The target is a peptidyl-prolyl cis-trans isomerase from Bacteroidota, possibly a single domain of it: MHRFVYILITLVLFSCQEEEPDQPKEVNWTKNDSYTLGKNVAENEELKIRIFLEMHKDWDVQQTGTGLRYYIYEKGDGPIPERKQVAEIEYVVSLLDGTECYRTEDDEYEELLVDQSDVETGVQEAIKLMHVGDRAKLIIPSHIGHGLLGDRNKIPPLTTLVVDLHLMGIK

The starting design is an 85-residue helical minibinder: SEEEEKIEELADRIDDLIQKAVRNGGFSPEDEKEYEKLIEEAAKYLPPGFSADQLESVRELSSEQKIKLLAFIFYLLNERLAAMQ

Predicted starting complex, target first:
Amino acid sequence: MHRFVYILITLVLFSCQEEEPDQPKEVNWTKNDSYTLGKNVAENEELKIRIFLEMHKDWDVQQTGTGLRYYIYEKGDGPIPERKQVAEIEYVVSLLDGTECYRTEDDEYEELLVDQSDVETGVQEAIKLMHVGDRAKLIIPSHIGHGLLGDRNKIPPLTTLVVDLHLMGIK
Amino acid sequence: SEEEEKIEELADRIDDLIQKAVRNGGFSPEDEKEYEKLIEEAAKYLPPGFSADQLESVRELSSEQKIKLLAFIFYLLNERLAAMQ
């Protein structure tokens, strides 16, 4: 009995591992950890876009410096919209999984004041790459779409949009 | 440039808030006010998705979601700075 008691006392006295139970829960969170977390959020969206594009290899997609992807699949011969003009558009807005969020009504169009209407930055950028009569597929990363919060309706936070856009006219 | 300096200062404040929230396991009332202020200030340098209408939605996020939001903004501001330099 006494021999085992002395062994236990000796183990406790030599147990530098007691210092481990009080190891700080404080994460040594650095500026690099903040960046890495943000990058991981961004890279998850990029991966989803790349997977989507692998399923649509027939789309001859171009990418801009903002991350906008576009594929003009039907070409018109009209002018390119300029600042202060009103573009007439038809659209279908979907998510990467094919869930449809919004569309213009049959035989209707929406009016878009170029560079001034409060719409997705990616849509504003895309119409300036299009001629009247063009139809395009757009892939709009969240940072040029509805951003980190979505639209508080059908578009969730941090959500990529797939937009089928018809530039019908300018006035 | 002046814009670069403003973006750098904003990014540093965002990182400071992330570090506080991680250390404390959440946001104090003072942290919540700074969080809302940083979102509003960052909107000026980020694409649309930040407007006065969205301030209520950012308040309703969980602490984890707020940290992810701040980290993503921090990443975007740093990527913008790198592109400007």

The site on the target combines a helix running through Lys31, Tyr35 and Ala42, the nearby Trp29, and a patch around His143, Leu148, Leu149 and Arg152. Initially, binder helices 1 and 4 lie against the Trp29 and helical region, while helices 2, 3 and 4 reach the patch. All structures and effects on binding come from computer modelling, not measurement. Each candidate edits the current lead, the best binder so far, and is compared with it.

Q: What happens with Pro47 to Ile in helix 2 and Glu60 to Gln in helix 3?

A: The candidate comes out far ahead in the prediction and becomes the current lead, carrying both edits forward. Pro47 rested on target His143; in a shifted pose, Ile47 meets target Leu148 and Leu149. Binder Ile39 and Phe50 also reach that Leu149, and binder Glu56 reaches target Arg152. Position 60 has no lasting contact either way. Better hydrophobic cover of the leucines is a plausible cause, though the edits are not tested separately.

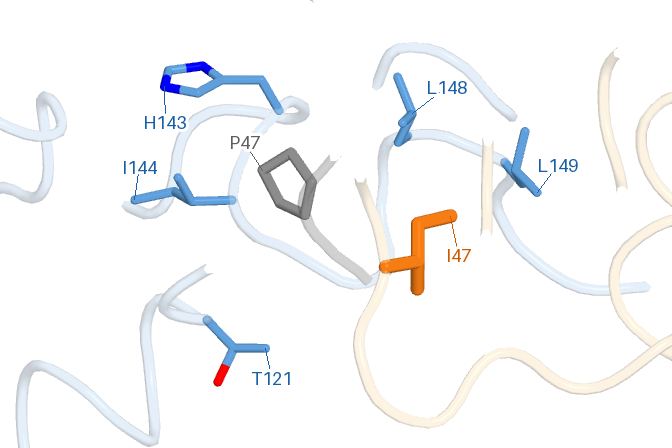
Pro47 to Ile near target His143, Leu148 and Leu149, with the old side chain gray, the new one orange and target residues blue. Throughout, dashed lines are the polar contacts of just the one model drawn; only those that persist from model to model count as bonds in the text.

Q: How does Gln19 to Ala in helix 1 fare alongside Leu46 to Glu in helix 2?

A: It ranks far lower. Ala19 still touches target Trp29, as Gln did, but Glu46 gives up the leucine's contact with target Leu148. Binder Ile47 and Ser57 both lose contact with target Leu149. A charge probably suits this greasy patch poorly, although either edit could contribute.

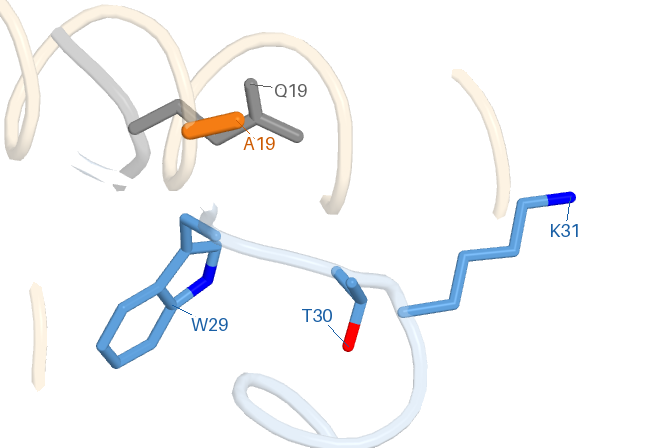
Gln19 to Ala beside target Trp29, Thr30 and Lys31.

Q: What about Leu46 to Pro with Phe72 to Met in helix 4?

A: The predicted effect is strongly negative. Phe72 spans target Val41, Ala42, His143, Leu148 and Leu158, whereas Met72 keeps only Val41. Pro46 leaves target Leu148, and the pose moves. Proline may strain helix 2 and flexible methionine may replace a ring poorly, but their shares are unknown.

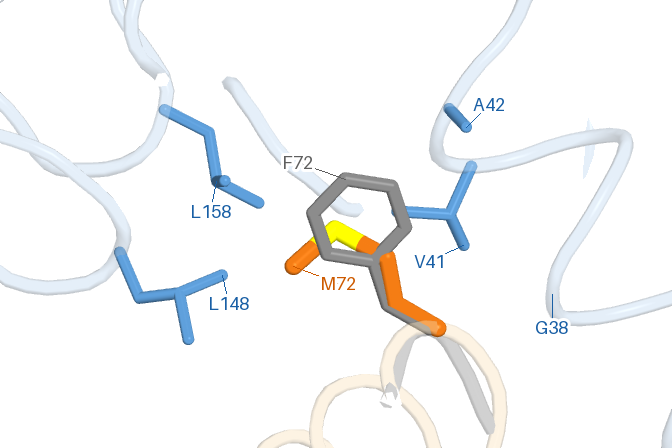
Phe72 to Met near target Val41, Leu148 and Leu158, with the earlier binder overlaid on the new pose.

Q: What does Phe72 to Ala do alone?

A: It is expected to reduce affinity greatly. Where the ring packed broadly, alanine only grazes target Gly38, Val41 and Leu158. This single edit shows that Phe72 matters, presumably because it fills a hydrophobic hollow that a methyl group leaves mostly empty.

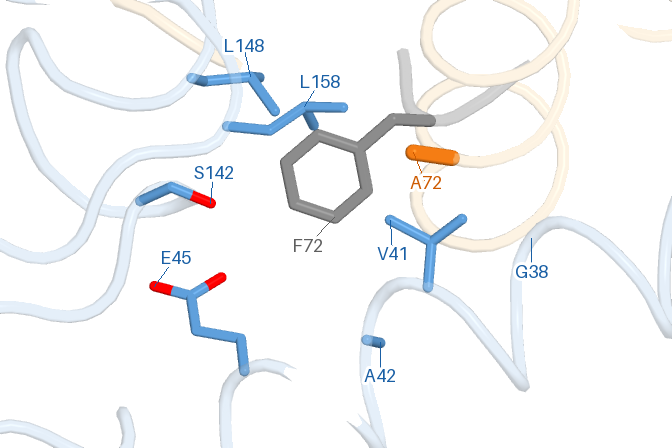
Phe72 to Ala among target Gly38, Val41, Ala42, Leu148 and Leu158.

Q: How do Tyr45 to Phe in helix 2 and Glu56 to Asp in helix 3 compare with the lead?

A: They rank about level, and the lead stays. Tyr45 only brushed target Val119, and Phe45 has no regular partner. The shorter Asp56 still lies against target Arg152, so either acid seems able to sit beside that positive side chain.

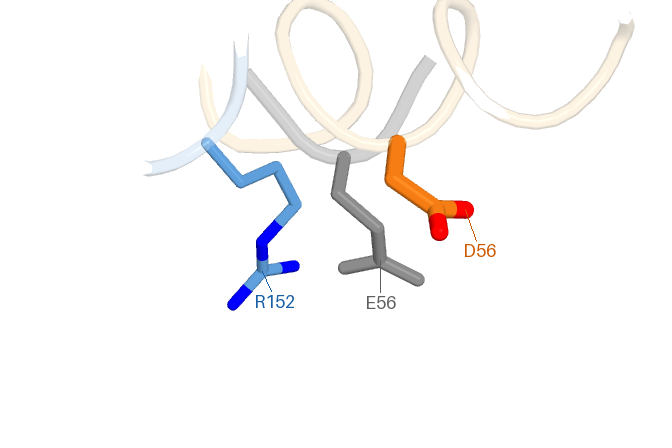
Glu56 to Asp beside target Arg152.

Q: What follows from Asp12 to Gln in helix 1, plus Leu61 to Met in a loop?

A: The candidate is inferior by the score. The salt bridge from Asp12 to target Lys31 becomes a neutral hydrogen bond, while Met61 keeps the leucine's contact with target Pro157. Binder Gln54 also slips off target Leu149. The lost charge pairing is a reasonable suspect, though not an isolated one.

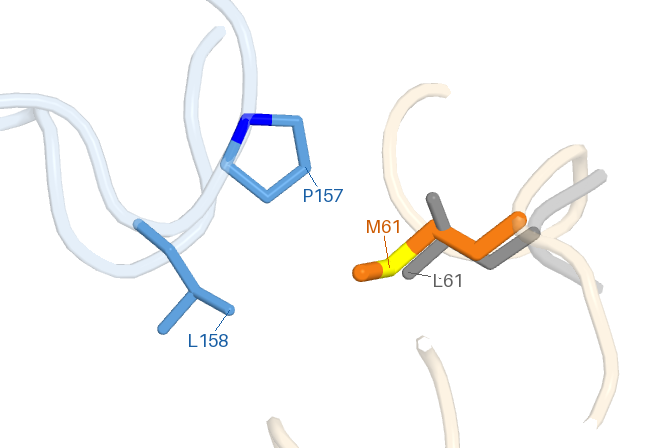
Leu61 to Met near target Pro157 and Leu158.

Q: Does Ser57 to Ala in helix 3 make a difference?

A: The prediction hardly moves. Alanine stays against target Asp151 but lacks the hydroxyl that bonded to the backbone of target Leu149. That hydrogen bond appears dispensable, perhaps because water can satisfy the backbone instead.

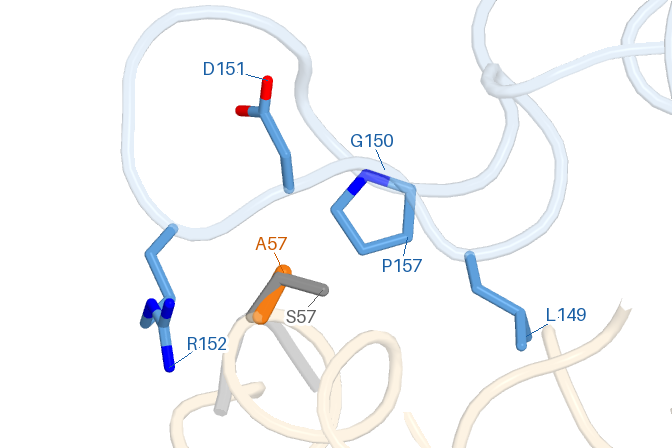
Ser57 to Ala near target Leu149, Asp151 and Arg152.

Q: What comes of Gln19 to Tyr with Pro48 to Gly, in the loop after helix 2?

A: The pair roughly ties with the lead and is not kept. Tyr19 lies on target Trp29, as Gln did, while Gly48 gives up the proline's contacts with target Val119 and Thr121. Binder Phe50 and Leu69 leave target Leu149. A tie can mean either small effects or opposing ones.

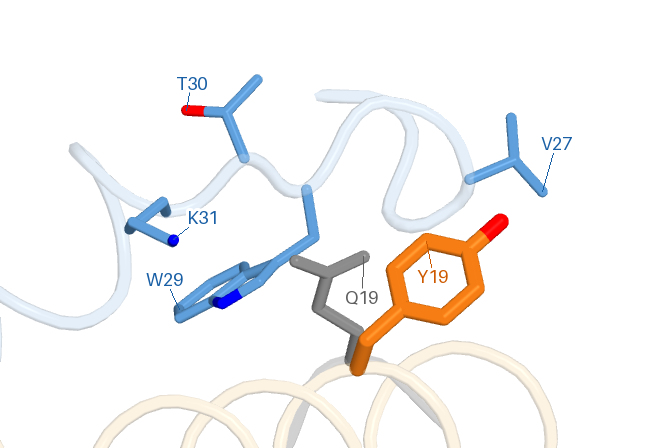
Gln19 to Tyr near target Val27, Trp29 and Lys31.

Q: How does helix 4 take Phe72 to Trp together with Tyr75 to His?

A: The candidate falls far behind in the prediction, and the model cannot place it reliably. Tyr75 lay along target Tyr35, Gly38, Lys39 and Ala42, next to the Phe72 hollow. Tryptophan may be too bulky, or histidine too small and polar, but there are no trustworthy new contacts to judge by.

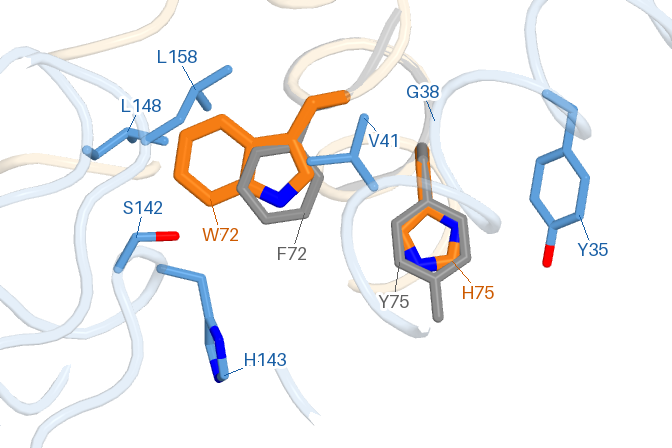
Phe72 to Trp and Tyr75 to His, overlaid on the lead's pose, near target Tyr35, Val41 and Leu148.

Q: What is the effect of Ile39 to Glu in helix 2 with Phe72 to Leu?

A: It is predicted to be sharply negative. Glu39 keeps the isoleucine's contact with target Leu149 and adds a salt bridge to target Arg152, which binder Glu56 no longer touches. Leu72 retains most of the ring's partners but misses target His143. A poorer fit at 72, a charge beside the target's leucine, or both could be responsible.

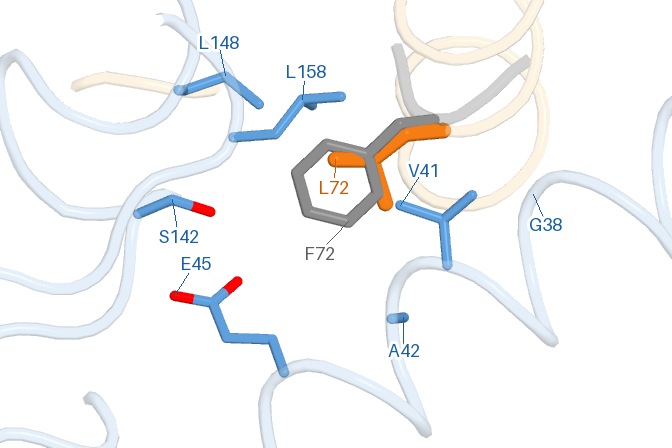
Phe72 to Leu among target Val41, Ala42, Leu148 and Leu158.

Q: Where does Gln19 to Arg rank?

A: About level with the lead. Arginine preserves the packing against target Trp29 and adds a hydrogen bond to its backbone. The extra bond brings no evident gain, possibly offset by the cost of fixing a long side chain in place.

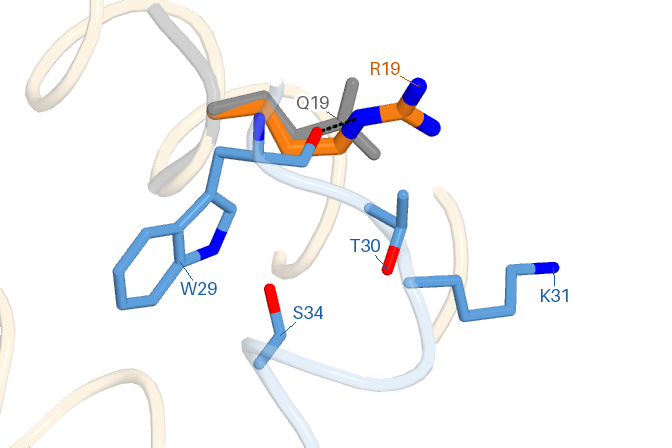
Gln19 to Arg near target Trp29, Thr30 and Ser34.

Q: What if Ser57 to Ala and Phe72 to Ala are combined?

A: The combination is far inferior by the score. Ala57 loses the bond to target Leu149 while touching target Asp151 and Arg152, and Ala72 again scarcely reaches the hollow. Given the single edits, the missing ring probably explains the drop.

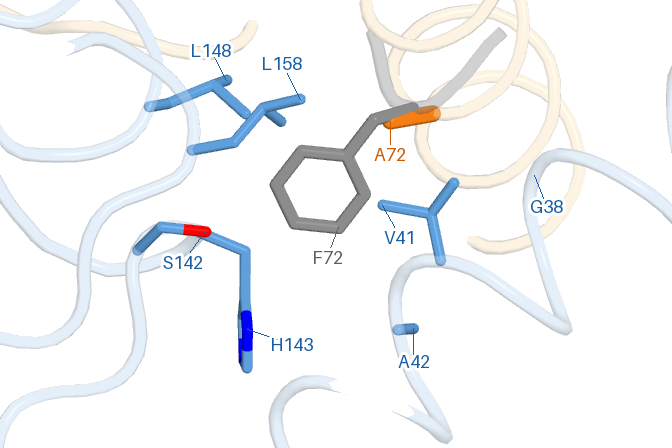
Phe72 to Ala near target Val41, His143, Leu148 and Leu158.

Q: What does Glu3 to Ala, early in helix 1, change?

A: Affinity is expected to stay much the same. Neither side chain makes a persistent target contact, so the interface seems indifferent to this charge.

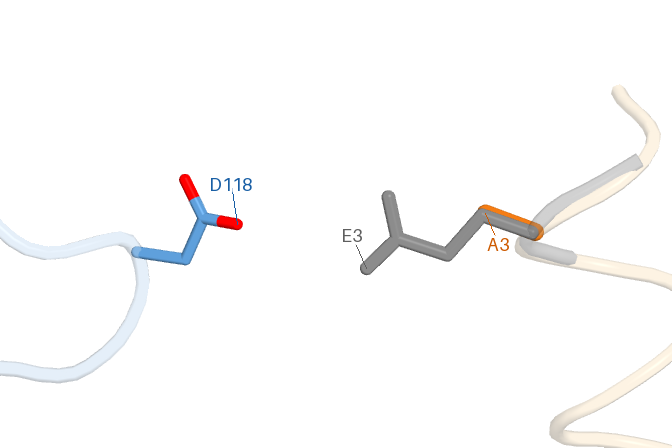
Glu3 to Ala, shown with target Asp118.

Q: And Arg80 to Phe, late in helix 4?

A: The predicted effect is negligible. Neither the arginine nor the ring settles against the target, and a hydrophobic group presumably offers little without a surface to cover.

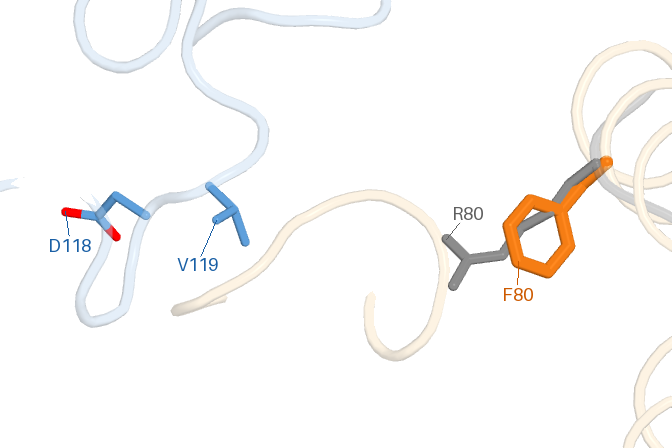
Arg80 to Phe, shown with target Asp118 and Val119.

Q: How does Pro48 to Gly fare by itself?

A: It ranks higher and is carried forward as the current lead. Glycine again loses the proline's contacts with target Val119 and Thr121. However, binder Ile47 now reaches target Ile144, and binder Gln54 and Ser57 bond to the backbones of target His146 and Asp151, respectively. Some contacts with the target's leucines disappear. A more flexible loop may let its neighbours settle better; the earlier tie suggests that Tyr19 masks this benefit, though the contacts do not show how.

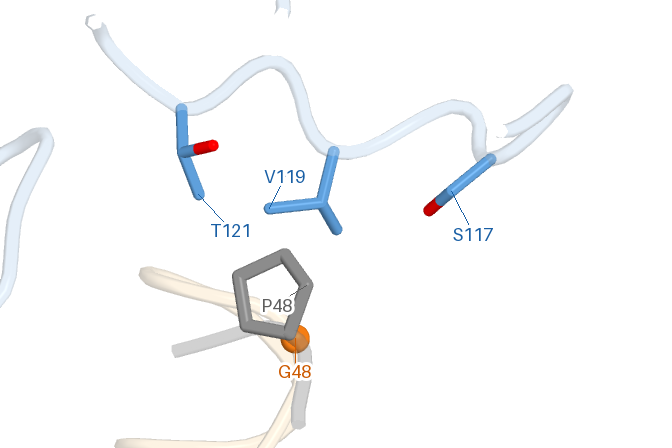
Pro48 to Gly near target Ser117, Val119 and Thr121.

Q: What results from Asp12 to Ala and Arg23 to Lys, both in helix 1?

A: The candidate comes out behind in the prediction. Ala12 cannot form the salt bridge to target Lys31, and position 23 has no stable contact before or after. Both candidates lacking Asp12 do worse, which points to the charge pair, although each carries another edit.

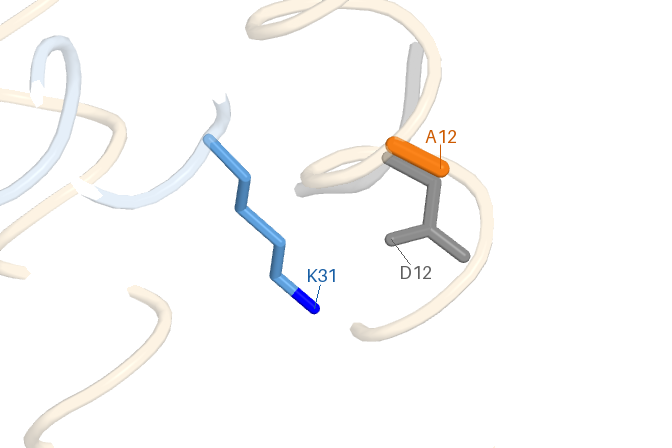
Asp12 to Ala beside target Lys31.

Q: What does Gln54 to Phe in helix 3 bring?

A: The edit is expected to reduce affinity markedly. Gln54 hydrogen-bonds to the side chain and backbone of target His146, whereas phenylalanine keeps only the packing on target Leu149. Binder Ile47 loses target Ile144 and Leu148, and a new salt bridge from binder Asp53 to target Arg152 does not compensate. The position seems to need an amide's polar contacts more than a ring's bulk.

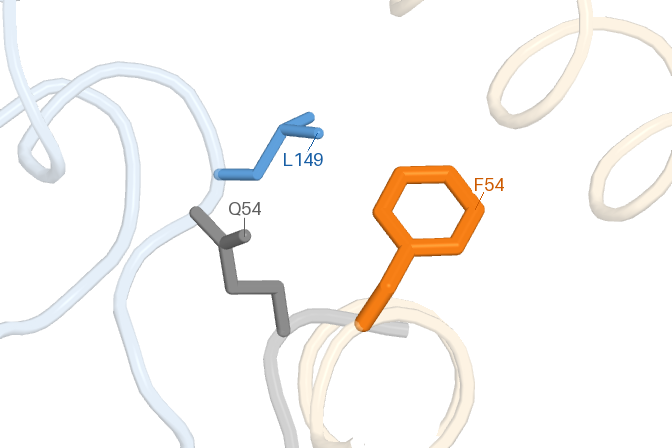
Gln54 to Phe near target Leu149, with the earlier binder overlaid on the new pose.

The best design overall carries Pro47 to Ile, Pro48 to Gly and Glu60 to Gln. It ranks far above the start, and its interface is predicted with confidence.

Its sequence is: SEEEEKIEELADRIDDLIQKAVRNGGFSPEDEKEYEKLIEEAAKYLIGGFSADQLESVRQLSSEQKIKLLAFIFYLLNERLAAMQ

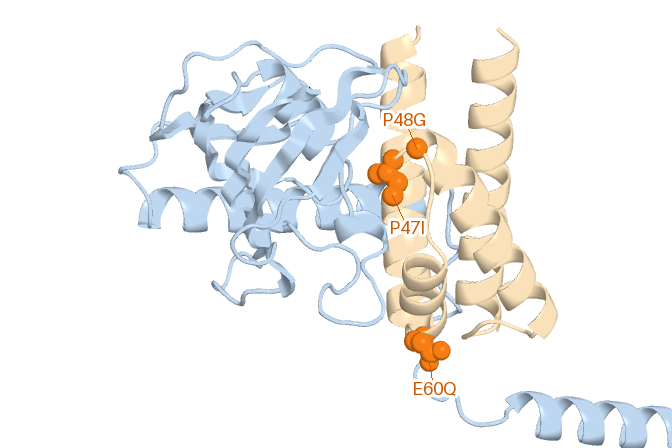
The final complex, with the target pale blue, the binder pale orange and side chains that differ from the start as orange spheres.

The predictions favor a binder that joins the target's helix to its leucine patch with well-fitted hydrophobic groups. The clearest requirements are binder Phe72, in the hollow lined by target Val41, Ala42, His143, Leu148 and Leu158, and binder Gln54, bonding to target His146. Flexible Gly48 helps in the loop. Evidence from paired edits also supports aliphatic side chains at binder positions 39, 46 and 47 over target Leu148 and Leu149, Tyr75 along the target's helix, and an acid at 12 facing target Lys31.

Binder positions 3, 19, 45, 56, 57 and 80 tolerate some substitution, but extra polar bonds or unpartnered rings offer no assured gain. The modelling argues against shrinking Phe72 or putting a ring at 54 and, less firmly, against other replacements at 72, proline at 46, acids beside the target's leucines, and removing the charge at 12.